Side-chain choices for a minibinder against a bacterial deaminase-reductase domain

This site asks a binder to cover aromatic and aliphatic side chains while also accommodating the acidic and basic groups among and around them. Any polar group that loses its water in the process needs a suitable partner. The target is a bacterial bifunctional deaminase-reductase C-terminal domain-containing protein from the Terrabacteria group, possibly just one domain of it.

Target sequence: MAGLIYSAIASLDGYIEDAQGEFDWAAPDDEVLAAVNEIERPIGTYLYGRRMYETMRYWETAPTGADRPALETEFTRIWRQADKIVYSRTLQSVSTERTRLEPTFDPRAITGLKQSADRDLSVGGADLARRALAANLVDEIHLFLGPILVGGGKRALPEGVSISLELLSERRFDSGVVHLHYRVRS

The binder has 67 residues and meets the target through two helices and the loops at either end.

Starting sequence: SNEVSDFYYIVIIFFKKKSIAALEAALAAGKPDPDLRRAMLQLAKDGLELALKEKKAVRESGGRDDN

Modelled complex:
């Protein structure tokens, strides 16, 4: 059965943006971006809401060439080879390869996808991620925590969900970022 | 809310910034095919602007999507 993955980059105190809406302090360096590609490489299916899809479709036509950084070229390949499922009642069509449109994020349908998929899935978008966590669908969490306390702002982890976690691995980066990989206990 | 999963927005923003820097360096170094490189640079800048606009729009809507 394939795993459903949730990933986040955040301050140590759990925010993706500070109270001023700034996020430059979260900027991943090349060492962290290489680790992002490592965790994304096994992903075979992306689950998106409409706005996340409209941003991520950039990767379909992103330029390729000798000057493009190798890490970005690799993420482009990872994204293009994956299937995409877009959950939206207002989007009329999708324009990217390996993409389908669904009106409803149904936990039973997600369980079926996990049973039939041969590669892991990733959920993008906070609303879908919260619903997936609340429905006990998420199997693993990746956190990239920066060495900064920002004291408020937008949360990296959802409210209203209580889950137990098992630490699978941890890695310190030269920048002071720590990567934590958790399994969600059922 | 939708803000919980900004991971991919951050990843795309910073990959685009790195692509822009690489293309600027190639143009400054006089690498071949400068018209193609300038076109690629403009596409990367447009993509960054779009990603920043989408992240701001999600923040201003309280992170709501249409699902």
């Amino acid at each position: 059965m394939a795993g459903l993955i949730y990933s986040a980059i955040a301050s140590l105190d759990g925010y993706i943006e500070d109270a001023q809406g700034e996020f430059d302090w979260a900027a991943p360096d090349d060492e962290v971006l290489a680790a992002v590609n490592e965790i994304e490489r096994p992903i075979g299916t992306y689950l998106y809401g409409r706005r996340m899809y409209e941003t991520m479709r950039y990767w379909e036509t992103a330029p390729t060439g000798a000057d493009r950084p190798a890490l970005e070229t690799e993420f482009t390949r990872i994204w293009r080879q994956a299937d995409k499922i877009v959950y939206s009642r207002t989007l009329q069509s999708v324009s990217t390869e390996r993409t389908r449109l669904e009106p409803t994020f149904d936990p039973r349908a997600i369980t079926g996808l996990k049973q039939s998929a041969d590669r892991d899935l990733s959920v993008g978008g906070a609303d879908l991620a919260r619903r997936a966590l609340a429905a006990n669908l998420v199997d693993e969490i990746h956190l990239f925590l920066g060495p900064i306390l920002v004291g408020g702002g937008k949360r990296a982890l959802p409210e209203g969900v209580s889950i137990s976690l098992e630490l699978l691995s941890e890695r310190r980066f030269d920048s002071g970022v720590v990567h934590l990989h958790y399994r969600v206990r059922s | 809310s939708n803000e919980v999963s900004d991971f991919y927005y951050i990843v795309i923003i910073f990959f685009k910034k790195k692509s822009i820097a690489a293309l600027e360096a190639a143009l400054a170094a006089g690498k071949p095919d400068p018209d193609l490189r300038r076109a690629m640079l403009q596409l990367a800048k447009d993509g960054l602007e779009l990603a920043l606009k989408e992240k701001k729009a999600v923040r201003e809507s309280g992170g709501r999507d249409d699902n």

All structures here, and all judgments of whether a mutation strengthens, weakens or preserves binding, are computed rather than measured. Each step makes one mutation in the best design so far and is compared with that design.

1. S5D puts a carboxylate in the binder's N-terminal loop, where the serine has no consistent contact with the target. The variant underperforms the starting design in silico and is dropped. It has no reliable modelled pose, so contacts cannot explain the loss, though the added bulk or charge may fit poorly.

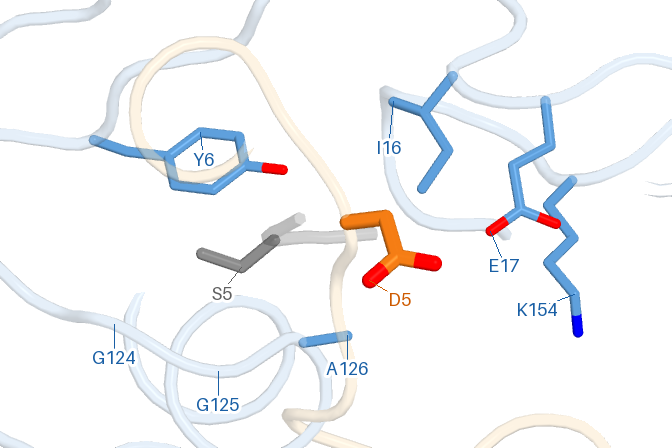
S5D laid onto the earlier design's pose near target Y6, E17 and A126, with the old side chain gray, the new one orange and target residues blue. In every panel, a dashed line is a polar contact in that particular model; the description keeps to bonds found in a majority of the models.

2. A57Q lengthens a helix 2 residue whose methyl group only grazes target R51. In silico, the starting design outperforms it, and alanine stays. The new complex cannot be placed with confidence. Perhaps a long, flexible amide is hard to accommodate beside the arginine.

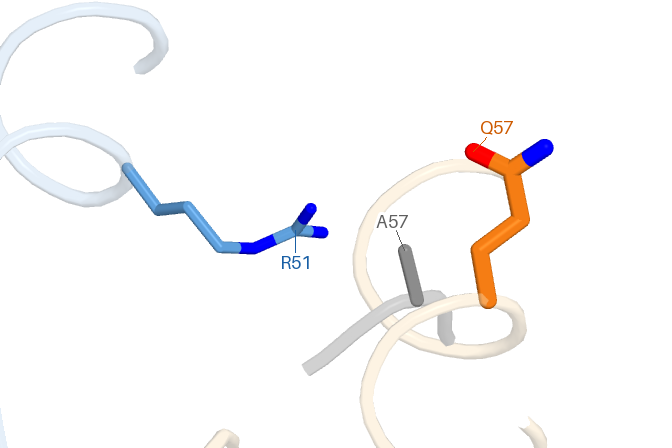
Binder mutation A57Q beside target R51.

3. K18H replaces a helix 1 lysine that forms a salt bridge with target D30 and rests against target L33. This variant underperforms in silico and is set aside. No dependable pose emerges, so it is only a guess that the rigid imidazole ring suits this spot poorly.

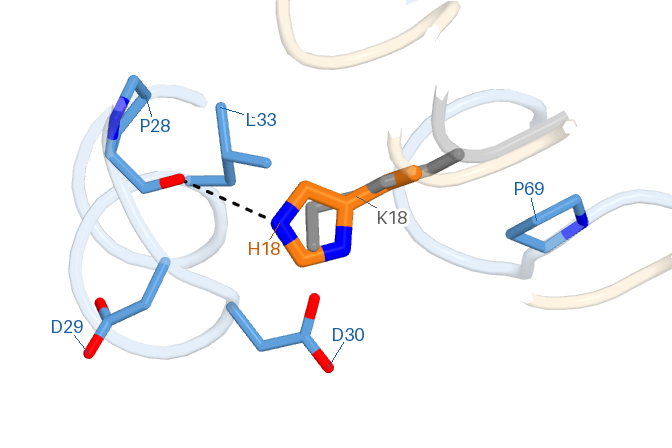
K18H with target D29, D30 and L33.

4. F7G removes a helix 1 ring that lies against target S7, A8, I9, V36 and F144. The glycine version underperforms in silico, so phenylalanine is retained. Its binding geometry is uncertain, but two costs are plausible: a largely hydrophobic patch loses its cover, and glycine loosens the start of the helix.

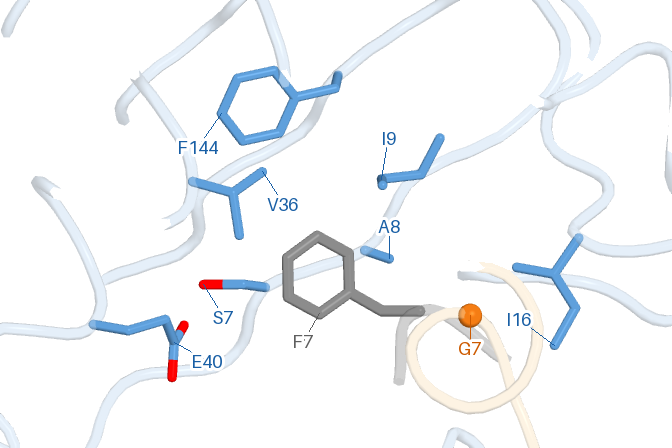
F7G among target S7, A8, I9, V36 and F144.

5. D6L swaps a loop aspartate, in marginal contact with target I16, for a hydrophobic residue. It underperforms the start in silico and is discarded. Leucine next to isoleucine sounds compatible, but no trustworthy pose shows them meeting. The loop may prefer a small polar residue here.

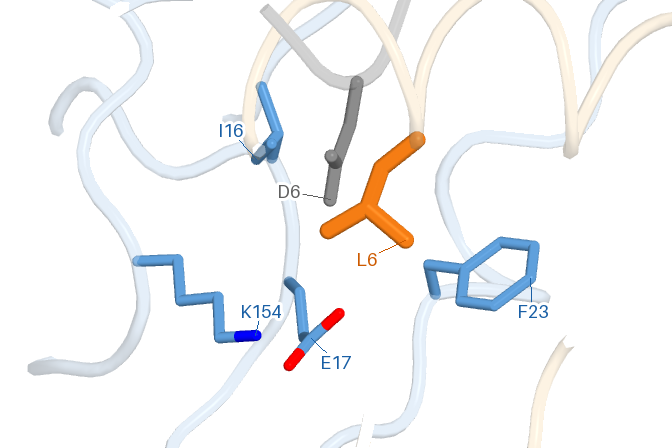
D6L near target I16, E17 and F23.

6. R64D reverses a charge in the binder's C-terminal loop, where the arginine just brushes target R51. The original outperforms this variant in silico, so arginine remains. An acid might be expected to pair with target R51, yet the model settles on no convincing arrangement, and the contacts leave the result unexplained.

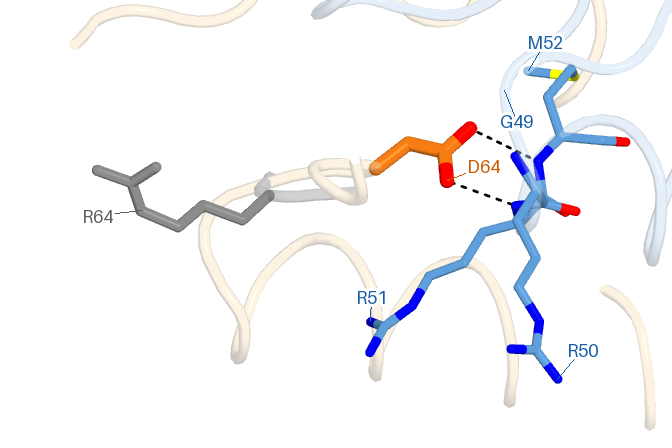
R64D alongside target R50 and R51.

7. S5N places a neutral amide at the loop serine that lacks a steady target partner. In silico it underperforms, and serine is kept. Again the pose is unresolved. Since aspartate and asparagine both lose, their shared size or shape is a likelier cause than negative charge alone.

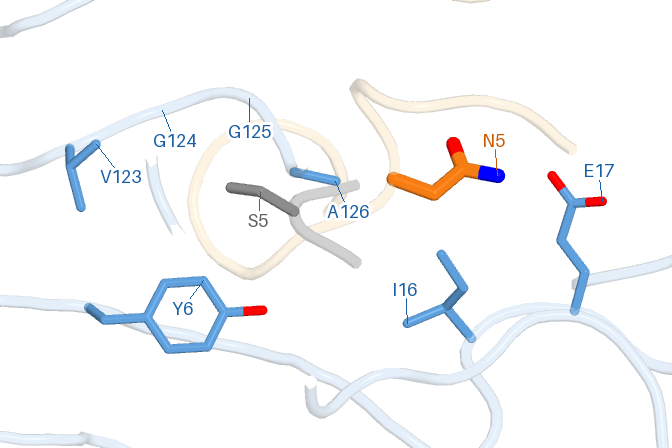
S5N laid onto the earlier design's pose, near target Y6, G125 and A126.

8. D65S shortens and neutralizes a C-terminal loop residue that sits against target G49 and hydrogen bonds to the backbone of target R50 and R51. The mutation underperforms in silico and is not carried forward. There is no reliable pose to inspect, but a carboxylate is a good acceptor for backbone NH groups, and one hydroxyl probably cannot replace it.

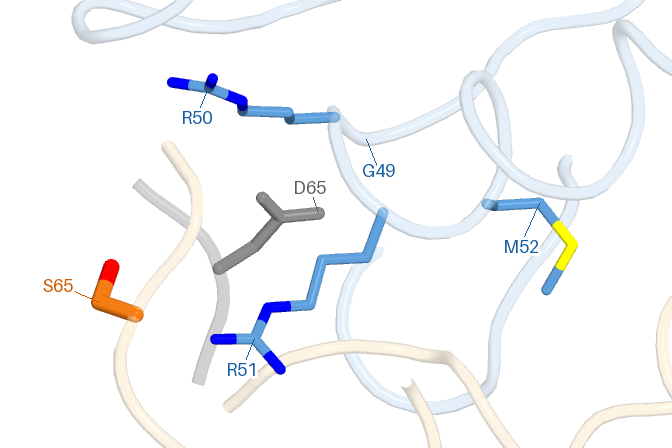
D65S next to target G49, R50 and R51.

9. E54N changes a helix 2 glutamate that makes a salt bridge with target R51 but also lies close to the target's own E54. The variant outperforms the start in silico by a wide margin and becomes the best design so far. Binder N54 rests on target R51 and hydrogen bonds to its side chain, its backbone and target T55. Elsewhere, binder S5, V11 and I12 gain contacts with target Y6, F75 and M56, respectively. The likely explanation is that the neutral amide removes repulsion while both donating and accepting hydrogen bonds, letting the binder seat more closely.

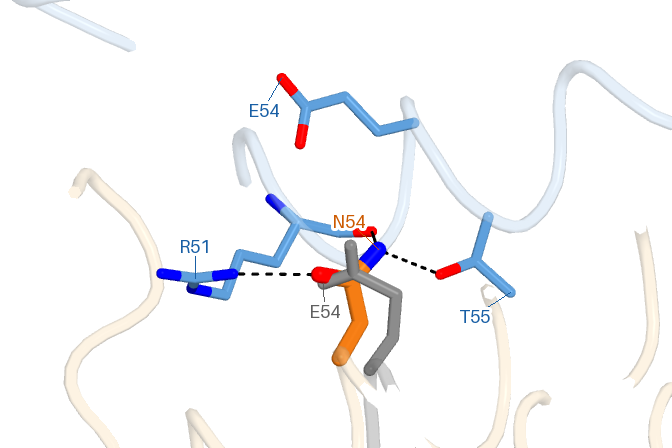
Binder mutation E54N with target R51, E54 and T55.

10. D6S, made with N54 in place, removes an acid that now leans on target I16 and sits near the negative charge of target E17. The two designs perform about equally in silico, so aspartate stays. Serine only skims target I16, while binder E3 gains contact with target A126 and binder D65 loses its hydrogen bond to the target R50 backbone. Reduced repulsion may be offset by the lost contacts.

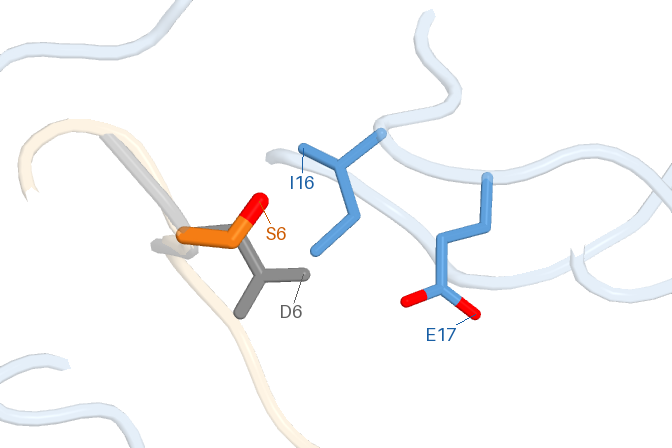
D6S beside target I16 and E17.

11. Y8I replaces a helix 1 tyrosine that hydrogen bonds to target E40 and S122 and nestles among target Y46, M52, M56, F75 and G124. It heavily underperforms the best design so far in silico and is rejected. Isoleucine reaches only target M52, M56 and F75. Despite some new contacts elsewhere, binder I12 and K16 also lose their hold on target Y58. The pocket appears to need both the reach of the ring and a hydroxyl for its polar end, although this mutation does not separate the two.

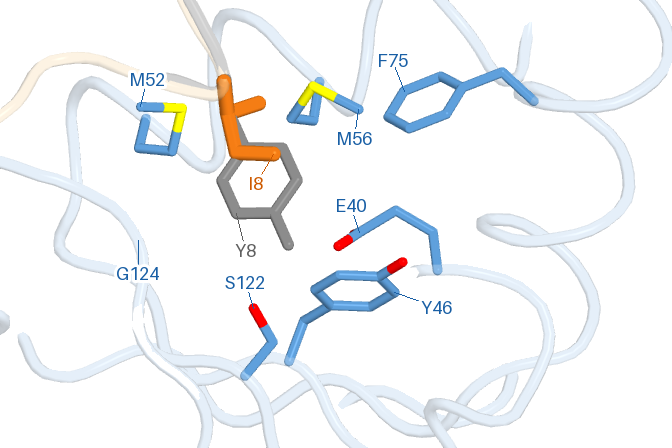
Y8I surrounded by target E40, Y46, M52, M56, F75 and S122.

12. K18D reverses the charge of the lysine that pairs with target D30 and touches target L33. In silico the result is roughly a tie, and lysine is retained. The aspartate loses both interactions and sits near the like charge of target D30, while binder V4 picks up target Y6. The salt bridge therefore seems dispensable in this design. Its loss alone is also a doubtful explanation for K18H, although that mutation was made before N54 was present.

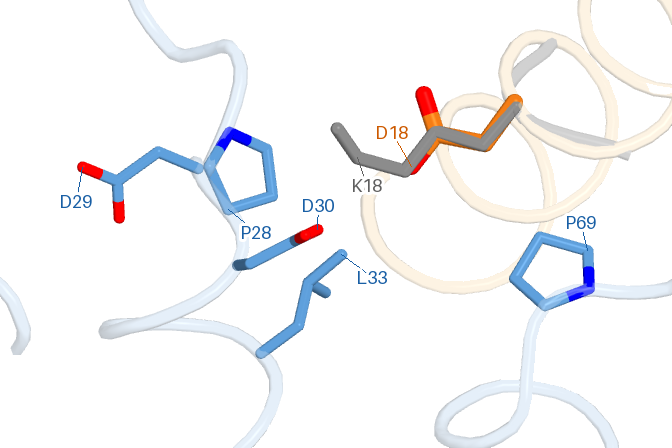
K18D with target D29, D30 and L33.

13. E3F puts an aromatic ring in the N-terminal loop, where the glutamate lies against target K154. This variant outperforms the best design so far in silico, and F3 is carried forward with N54. The ring contacts target Y6, A126, A129, R130, A156, L157 and P158. Binder N2 also gains hydrogen bonds to target K154 and the backbone of target R155. Binder S5 takes over from V4 against target A126, and binder D65 loses its bond to the target R50 backbone. Covering this mostly nonpolar patch probably anchors the loop well enough to outweigh the losses.

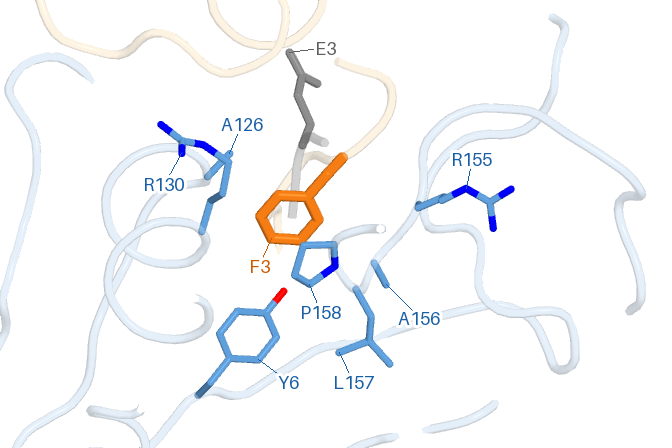
E3F among target Y6, R130, A156, L157 and P158.

14. K17R exchanges one basic residue for another on helix 1, where the lysine forms a salt bridge with target D24. It comes out about level with the best design so far in silico and is not adopted. Arginine makes the same bridge, which suggests that either positive group serves and the larger guanidinium adds little.

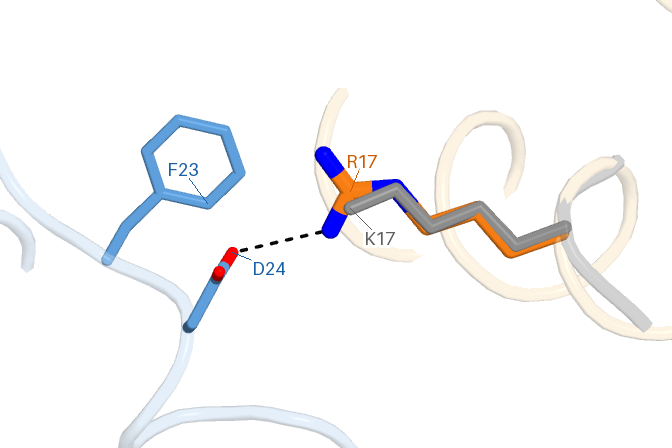
K17R near target F23 and D24.

15. A26E adds an acid farther along helix 1, at an alanine that scarcely reaches target D67. In silico, the glutamate version outperforms its parent and becomes the best design so far. Binder E26 forms a salt bridge with target R68, and binder L23 shifts from target D67 to that same arginine. Target R68 is now clear of binder K16 but close to binder R37, trading one like-charge encounter for another. The new ion pair is the likeliest source of the gain.

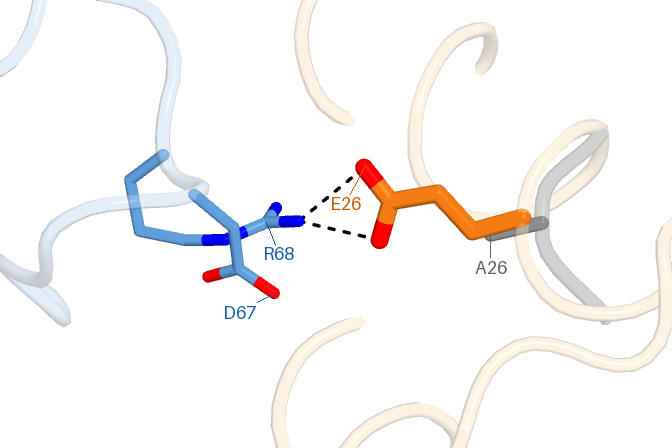
A26E beside target D67 and R68.

16. I10R introduces a long, charged side chain at a helix 1 isoleucine that sits against target I9 and F23. The variant underperforms by a large margin in silico, so isoleucine stays. No credible pose is obtained. Arginine would presumably crowd these hydrophobic neighbors and pay heavily for shedding its water.

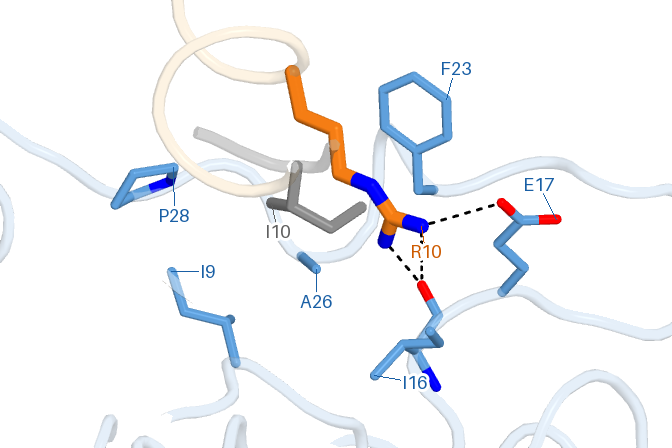
I10R with target I9, I16 and F23.

The best design overall carries E3F, A26E and E54N. It far outperforms the start in silico, and its interface is predicted with confidence.

Final sequence: SNFVSDFYYIVIIFFKKKSIAALEAELAAGKPDPDLRRAMLQLAKDGLELALKNKKAVRESGGRDDN

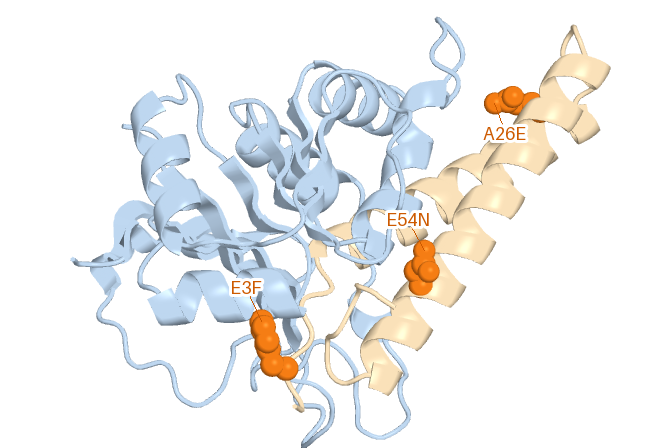
The whole final complex, with the target pale blue, the binder pale orange and the side chains that differ from the start (E3F, A26E and E54N) as orange spheres.

The predictions favor a binder built around a hydrophobic, aromatic helix 1. Binder F7 covers the patch around target I9, V36 and F144, binder Y8 combines ring packing with hydrogen bonds to target E40 and S122, and binder I10 supplies a nonpolar surface for target I9 and F23. Binder I12, F14 and F15 extend this core in the model, though they were not varied.

Around the core, predicted binding benefits from an aromatic ring at binder position 3 against target Y6, L157 and P158, a neutral amide at position 54 for target R51 and T55, and an acid at position 26 for target R68. The predictions also favor keeping binder D65 against the target backbone, small residues at positions 5 and 57, a small polar one at 6 and, for unclear reasons, arginine at 64. The salt bridges from binder positions 17 and 18 look more forgiving: 17 accepts lysine or arginine, and 18 tolerates aspartate, although histidine fares worse in the starting design.

The changes to avoid, on this computed evidence, are stripping the rings from binder positions 7 and 8, putting a bulky charged residue at 10, and placing an acid at 54, where its salt bridge comes with a like charge next door.